Antibody Fv variants against methionyl-tRNA formyltransferase

Target, from a Terrabacteria group organism: MSKIIFMGTPDFSTSILEMLIEKEEVIAVVTQPDRPVGRKRVLTPPPVKQVAVAHQIPVYQPEKLVHSDELEQLLAMECDLIVTAAFGQLLPEQLLEHPRFWCCKRTRILIT

Starting Fv, with heavy (H:) and light (L:) chains each numbered sequentially: VH: EVQLVQSGAEVKKPGASVKVSCKASGYTFTIASIYWVRQAPGQGLEWIGEIDPKNGNTNFNEKFKSRATLTVDTSTSTAYLELSSLRSEDTAVYYCARKQPHGYWGQGTLVTVSS VL: DIQMTQSPSSLSASVGDRVTITCKASQNIRRKLAWFQQKPGKAPKGLIYSARFLNSGVPSRFSGSGSGTDFTLTISSLQPEDFATYYCQQSFSDTLTFGQGTKVEIK

Predicted complex (target, then binder):
Amino acid sequence: MSKIIFMGTPDFSTSILEMLIEKEEVIAVVTQPDRPVGRKRVLTPPPVKQVAVAHQIPVYQPEKLVHSDELEQLLAMECDLIVTAAFGQLLPEQLLEHPRFWCCKRTRILIT
Amino acid sequence: EVQLVQSGAEVKKPGASVKVSCKASGYTFTIASIYWVRQAPGQGLEWIGEIDPKNGNTNFNEKFKSRATLTVDTSTSTAYLELSSLRSEDTAVYYCARKQPHGYWGQGTLVTVSS
Amino acid sequence: DIQMTQSPSSLSASVGDRVTITCKASQNIRRKLAWFQQKPGKAPKGLIYSARFLNSGVPSRFSGSGSGTDFTLTISSLQPEDFATYYCQQSFSDTLTFGQGTKVEIK
């Protein structure tokens, strides 16, 4: 099983996250902050966050990922892959180079 | 701020065991592996092994695999190195470090093995 | 195991000099290389990770480059506090290894 950091925000990204949770080891989810939604302006978690919370996966929601404390924590995690699906922020070079080979495997960064 | 604080200096006789502690603070203990390095007087750095605090999985330098035990206590955010069957050449400063790119190190623990 | 060979083993330099230290890996390690500084009686301090990124609080006179098997640490203008021993370390494999160290001494 590959260790994965997943980055995504909207509802259509959740099917990818669900598949990865089932088949691999999702160790963290990165998504946009909660936003006011509707006429009542209720703070509403992104759909990706709702899936992550339901599976007890740690969630990171930096307003801006670059130079954030969340970036430092993500860089401390050992992962094989970073999978992005409509996250909505630029990924800093440190994060793009962060994934590592599992023994005998090549790690790739997926950017969407 | 990330800190790793080690237990104090030890003096041991040949054949004994030593257990060095490394208490982590300032981050979520389970996100990164802890590794152990030693440095004999006037010598370079020698990697002993590492432990993943999330699952307890270890990797060792073959030189130490038969004598070294790595453990963690996640409730106290503390990692441990135990080295058994000590010899005089095990006299060194022992360091713990967080494995990931920022390279946070403990202050070191001097272990002296003498008759 | 992946062997890490540093050059030179020691050097003498003056304040203000440009200093270059090399590290060669016995196989391709991509950019999974870190540089550490150690002063006598002190724990090592992380300088560079992933071959080229500065650790927090490290002065910009330090830089790293390379990928694959050949790596360099450069100090653009040596300062009095930079007299220390420098180590490279690979984290590509499950068995981490250090270079033998490069001692930088005052001339």

All structures and binding effects described here were computed, and none was measured.

1. H:Y35M + L:I29V + L:N55S changed residues in CDR-H1, CDR-L1 and CDR-L2 that had no steady contact with the target. Predicted binding was improved, and this variant became the working design. The new side chains also stayed clear, but L:Phe92 settled against target Arg100, while L:Arg30 and L:Lys32 lost backbone hydrogen bonds in the target's Glu97–Pro99 stretch. The benefit was probably indirect, perhaps through loop positioning.

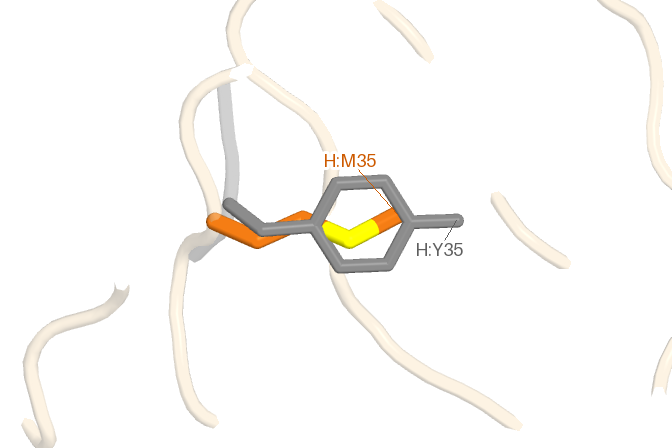
H:Y35M, with the old side chain gray and the new one orange; target residues, blue in these close-ups, are too distant to appear. Each close-up shows one of several predicted models, with close polar atoms joined by dashes; the description keeps to bonds found in a majority of the models.

2. H:D52N + H:R98A replaced a CDR-H2 aspartate salt-bridged to target Lys3 and a CDR-H3 arginine that only grazed target Ala76. The predicted effect was strongly negative. No reliable binding pose emerged. Neutral asparagine cannot form the salt bridge, and the arginine may have supported its loop, so either substitution could have been responsible.

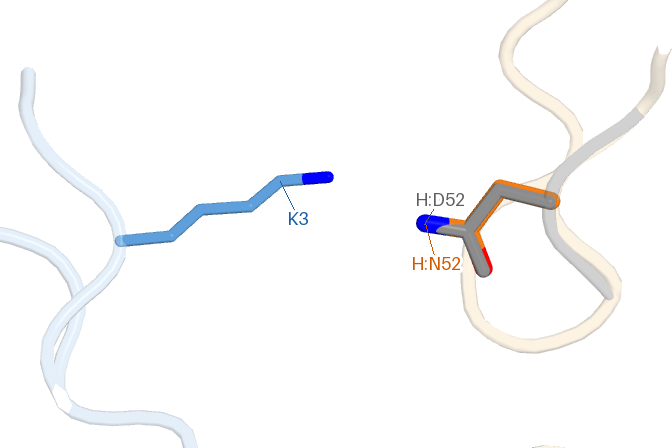
H:D52N near target Lys3, overlaid on the working design's pose.

3. L:R52N + L:F53L altered neighbors in CDR-L2. L:Arg52 formed salt bridges with target Glu93 and Glu97, and L:Phe53 lay against Glu93, Gln94 and Glu97. Predicted affinity decreased sharply, and the complex could not be modelled with confidence. This acidic helix probably suited a positive charge beside a broad ring, and the variant removed both.

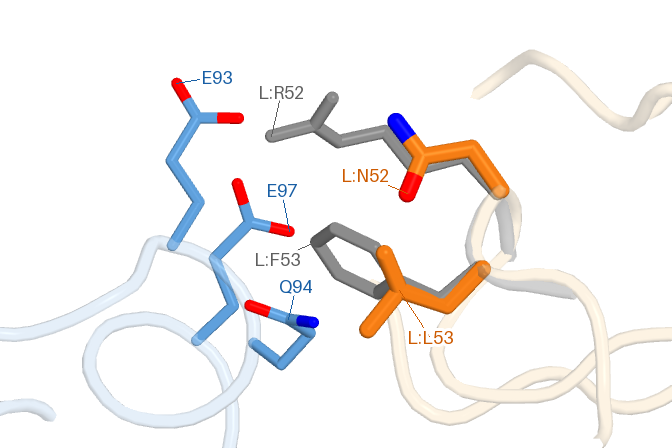
L:R52N + L:F53L by target Glu93, Gln94 and Glu97, overlaid on the working design's pose.

4. H:Q100H + L:R31K + L:F92D involved a CDR-H3 glutamine skimming the target around Leu75–Glu78, a CDR-L1 arginine paired with target Glu97, and a CDR-L3 phenylalanine that met target Arg100 through packing and a backbone hydrogen bond. The combination was computed to be unfavorable. H:His100 rested on target Ala76 and L:Lys31 kept the salt bridge, but L:Asp92 made no steady contact. Losing the ring's contact was a plausible cause, and an opposite charge did not replace it.

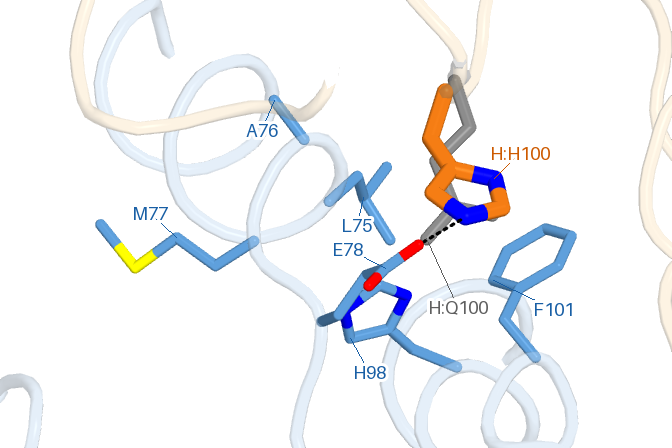
H:Q100H with target Leu75, Ala76, Met77, Glu78, His98 and Phe101.

5. L:F53Y + L:F92S added a hydroxyl to the ring on the target's Glu93–Glu97 helix and removed the ring beside target Arg100. The pair was expected to hurt considerably. L:Tyr53 retained the phenylalanine's contacts, whereas L:Ser92 disengaged and H:His102 stopped packing against target Glu72. This pointed toward L:92 needing bulk, without clearing the tyrosine.

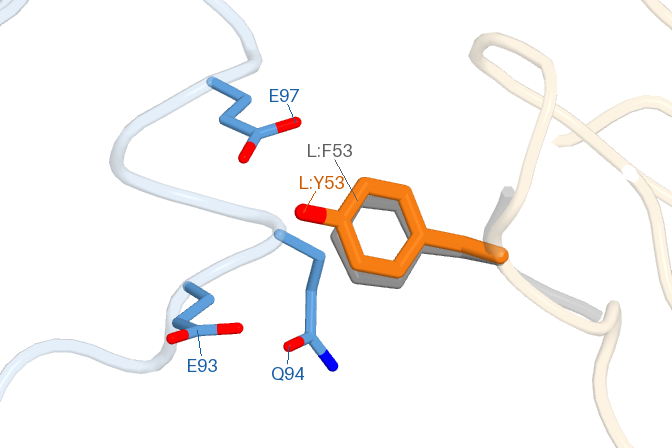
L:F53Y against target Glu93, Gln94 and Glu97.

6. H:S33N + L:S50T enlarged serines in CDR-H1 and CDR-L2 that just reached target Glu78 and Glu97, respectively. Predicted affinity increased, and both substitutions entered the working design. H:Asn33 remained in marginal contact, while L:Thr50 now pressed against Glu97. Threonine's extra methyl group may have filled a small gap while preserving the hydroxyl, though it was not tested alone.

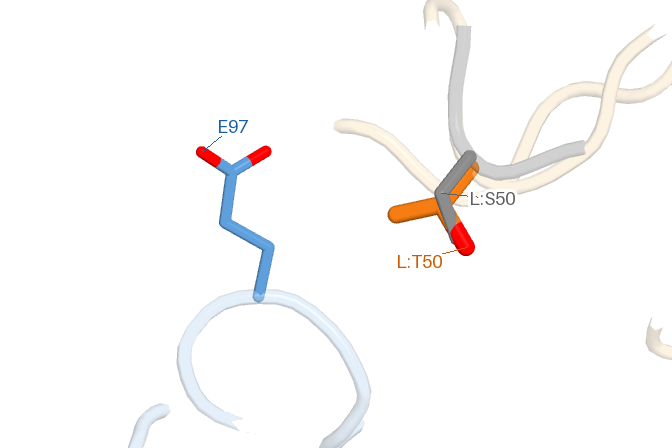
L:S50T beside target Glu97.

7. H:P101S + L:T50R exchanged the CDR-H3 proline seated on target Leu75 and Ala76, and the threonine touching target Glu97. Predicted binding was greatly reduced, with no dependable pose. Serine lacks proline's rigidity and nonpolar surface, and arginine may have been too long for L:50 despite its complementary charge.

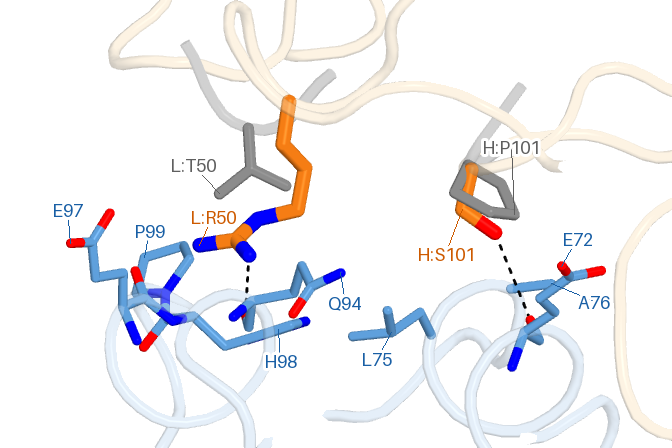
H:P101S + L:T50R with nearby target residues, including Leu75, Ala76 and Glu97.

8. H:R98W + H:H102W introduced tryptophans into CDR-H3, where the arginine brushed target Ala76 and the histidine both contacted and hydrogen-bonded to target Glu72. The result was computed to be highly unfavorable. The Fv could not be placed confidently, possibly because such large rings crowded or reshaped the short loop.

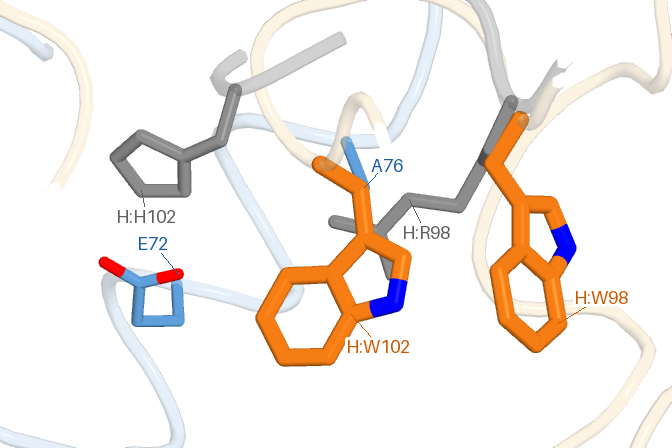
H:R98W + H:H102W near target Glu72 and Ala76, overlaid on the working design's pose.

9. H:H102Y + L:T50V replaced the histidine bonded to target Glu72 and swapped a hydroxyl for a methyl beside target Glu97. The predicted effect was markedly negative. L:Val50 still touched Glu97, but H:Tyr102 had no lasting contact. H:Pro101 also left target Leu75, L:Arg52 lost its bridge to Glu97, and L:Phe92 no longer lay against target Arg100. Histidine's compact, hydrogen-bonding ring may have helped seat the wider interface.

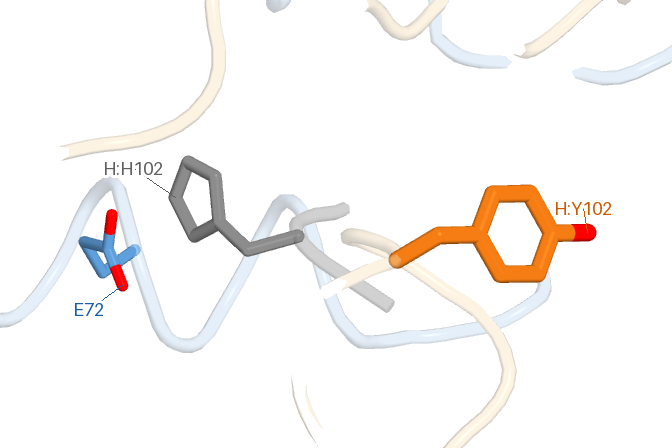
H:H102Y near target Glu72.

10. L:R31D + L:Y49L + L:T50I changed the arginine salt-bridged to target Glu97, a framework tyrosine lightly touching target Leu75 and Gln94, and the threonine against Glu97. Predicted affinity decreased steeply, and no credible pose was found. Repulsion between the new aspartate and Glu97 was a likely contributor, although the other substitutions also removed polar groups from this patch.

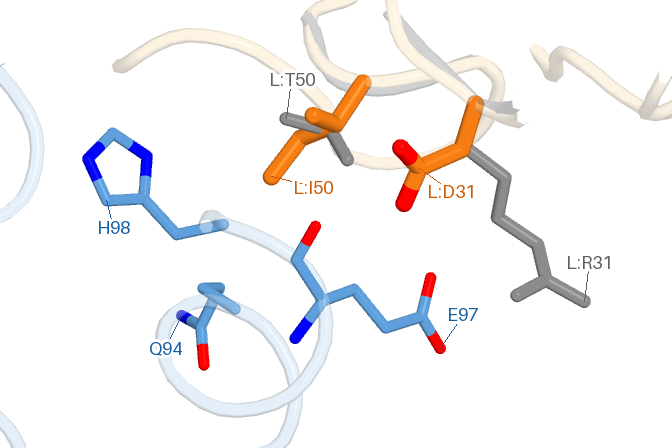
L:R31D + L:T50I by target Gln94, Glu97 and His98, overlaid on the working design's pose.

11. H:K99N + L:F53D replaced a CDR-H3 lysine that lay along target Glu78 and formed a salt bridge with it, plus the phenylalanine covering target Glu93, Gln94 and Glu97. These changes were expected to hurt badly. The binding orientation became uncertain. Aspartate would put negative charge between target glutamates, a plausible penalty that could not be separated from the lysine's loss.

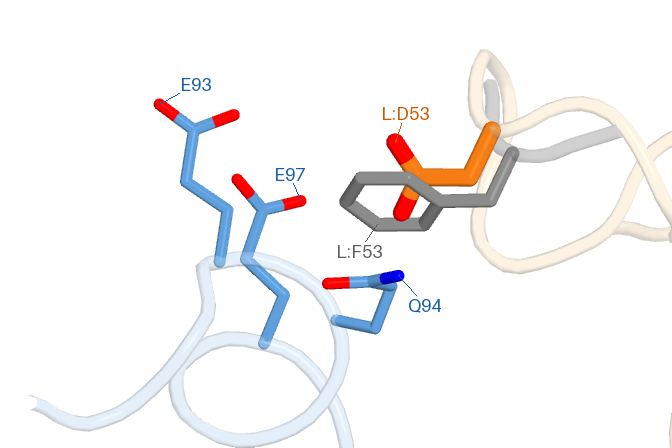
L:F53D by target Glu93, Gln94 and Glu97, overlaid on the working design's pose.

12. H:I31D + L:F53Y altered the CDR-H1 isoleucine nestled against target Gln73, Ala76 and Met77, along with the ring on the Glu93–Glu97 helix. Predicted binding was much reduced, leaving no trustworthy pose. A carboxylate probably fitted poorly on the largely nonpolar Ala76–Met77 surface. However, L:Tyr53 was also present in variant 5 and may have contributed both times.

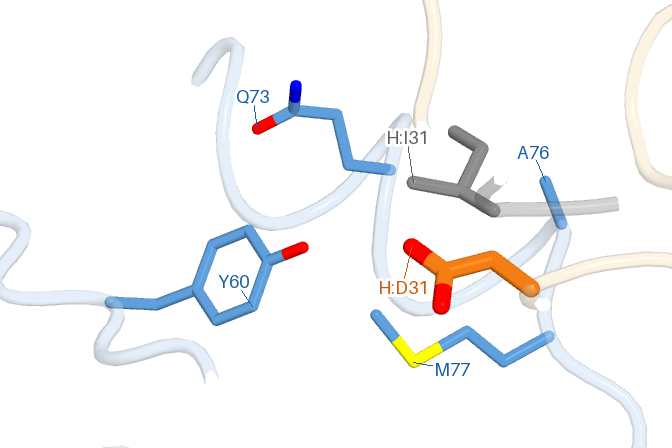
H:I31D with target Tyr60, Gln73, Ala76 and Met77.

13. H:E50R + H:K99R replaced a CDR-H2 glutamate lying close to the like-charged target Glu78 and the lysine salt-bridged to that same residue. The predicted effect was positive, and the working design took both substitutions. Neither arginine contacted the target steadily, but H:Gln100 gained a hydrogen bond to the backbone of target Leu75. Relief of charge repulsion may have outweighed the lost salt bridge, which was dispensable in this combination.

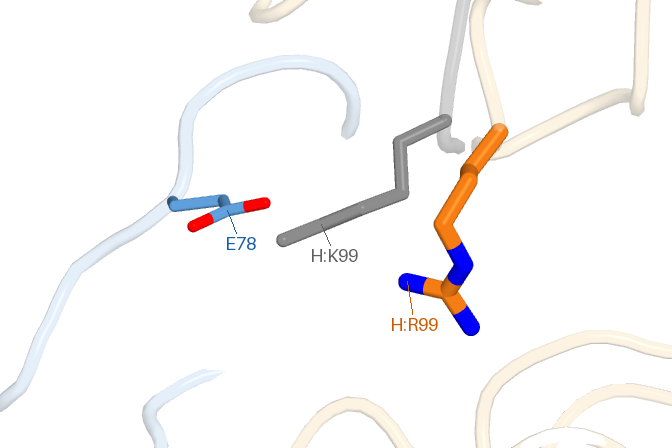
H:K99R near target Glu78.

14. H:R98N + L:F92N changed the arginine at the edge of target Ala76 and the phenylalanine that now leaned on both Arg100 and Phe101 of the target. The pair was computed to be very unfavorable and gave no well-defined pose. Asparagine offers little of the ring's packing surface. H:Arg98 may also have mattered structurally, since its slight contact would not explain such a loss.

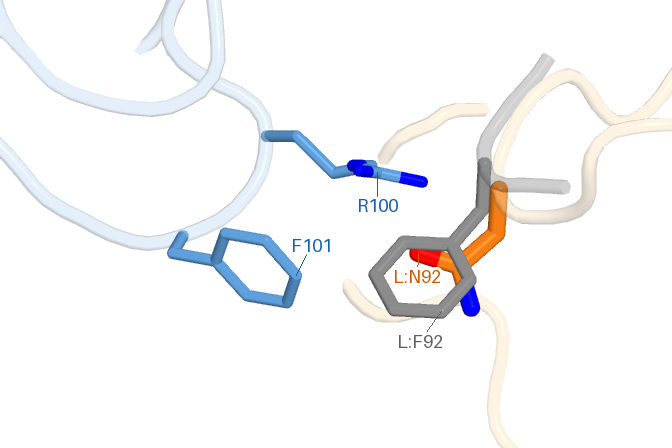
L:F92N by target Arg100 and Phe101, overlaid on the working design's pose.

15. L:R52S + L:F53I removed the arginine bridging target Glu93 and Glu97 and the adjacent ring on the same helix. Predicted affinity decreased greatly, and the model did not settle on a convincing pose. As in variant 3, a neutral polar residue and an aliphatic one apparently could not stand in for this pair.

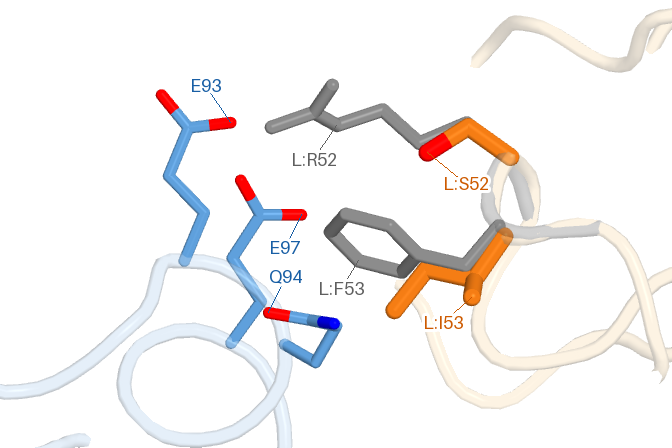
L:R52S + L:F53I by target Glu93, Gln94 and Glu97, overlaid on the working design's pose.

16. H:Q100E + L:K32E put acids in place of residues hydrogen-bonded to the target backbone. H:Gln100 bonded to Leu75 and touched Ala76, while L:Lys32 in CDR-L1 bonded to His98 and lay against Arg100. Predicted binding was substantially reduced. The pose shifted, leaving H:Glu100 with only glancing contact and L:Glu32 against target Pro99. L:Phe92 lost its packing, and H:Lys54 found target Glu25. Charged glutamate cannot donate hydrogen bonds to backbone carbonyls, which probably contributed.

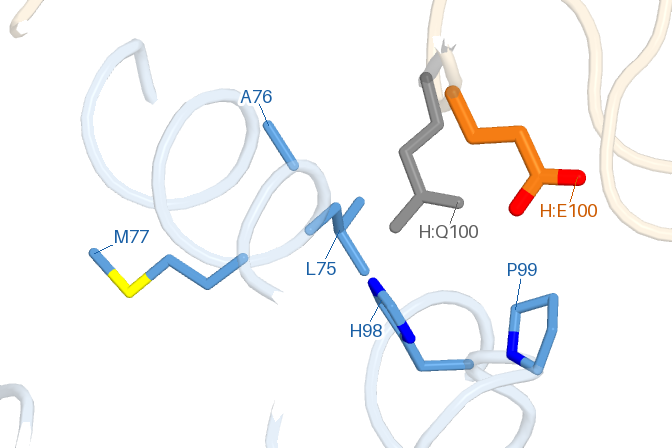
H:Q100E with target Leu75, Ala76, Met77, His98 and Pro99.

17. L:F53P + L:F92I replaced the rings covering the target's Glu93–Glu97 helix and its Arg100–Phe101 loop segment. The predicted effect was heavily negative. L:Pro53 reached only Gln94, L:Arg52 lost its bridge to Glu97, and L:Ile92 held Arg100 but not Phe101. New contacts from H:Asn33 to target Glu78 and from L:Asp94 to target Arg100 did not compensate. The smaller side chains probably covered too little surface, and proline may have distorted CDR-L2.

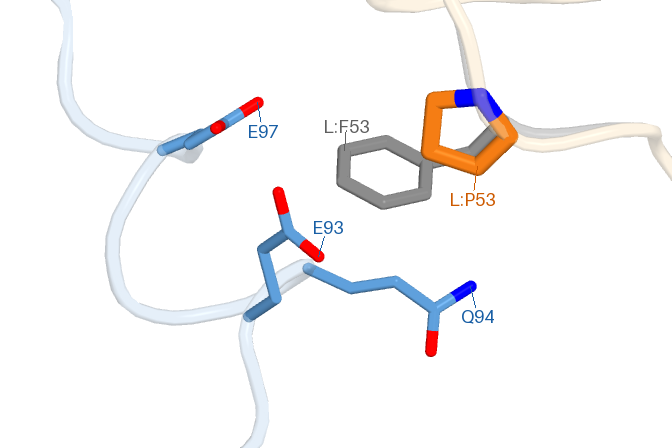
L:F53P against target Glu93, Gln94 and Glu97.

Variant 13 was the best design overall, carrying H:S33N + H:Y35M + H:E50R + H:K99R + L:I29V + L:S50T + L:N55S. Its interface was modelled with confidence, and its predicted binding was greatly improved over the start.

Final Fv: VH: EVQLVQSGAEVKKPGASVKVSCKASGYTFTIANIMWVRQAPGQGLEWIGRIDPKNGNTNFNEKFKSRATLTVDTSTSTAYLELSSLRSEDTAVYYCARRQPHGYWGQGTLVTVSS VL: DIQMTQSPSSLSASVGDRVTITCKASQNVRRKLAWFQQKPGKAPKGLIYTARFLSSGVPSRFSGSGSGTDFTLTISSLQPEDFATYYCQQSFSDTLTFGQGTKVEIK

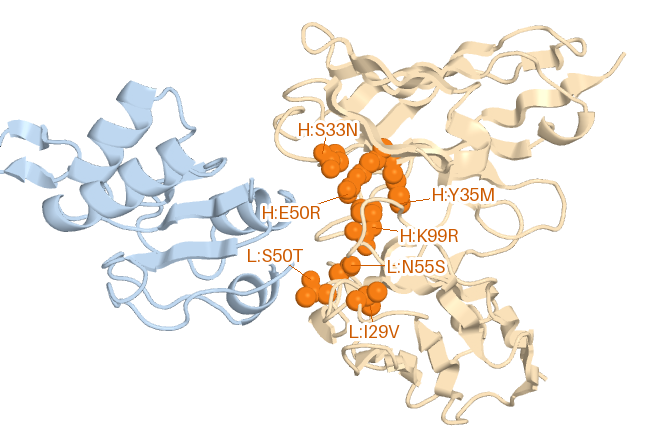
The final complex, with the target pale blue, the binder pale orange and side chains differing from the start as orange spheres.

Because substitutions always came in groups, preferences at single positions remained inferences. On the target's Glu72–Glu78 segment, the predictions favored nonpolar H:Ile31, H:Ala32 and H:Pro101 around Leu75 and Ala76. They also favored hydrogen-bonding side chains: H:His102 for Glu72, H:Gln100 for the Leu75 backbone, and H:Asn33, which bonded to Glu78 in the final model.

On the target's Glu93–Glu97 helix, the predictions favored positive charge at L:31 and L:52, a small threonine at L:50 and phenylalanine at L:53, with L:Tyr49 beside Gln94. The following His98–Phe101 stretch was best served by a hydrogen-bond donor at L:32 and an aromatic ring at L:92, with L:Arg30 against Phe101.

The predictions favored keeping the main contacts and H:Arg98 while adjusting residues around them. They argued against acids facing the target's glutamates, backbone carbonyls or nonpolar patch, against larger rings at H:102, and against replacing either L:Phe53 or L:Phe92.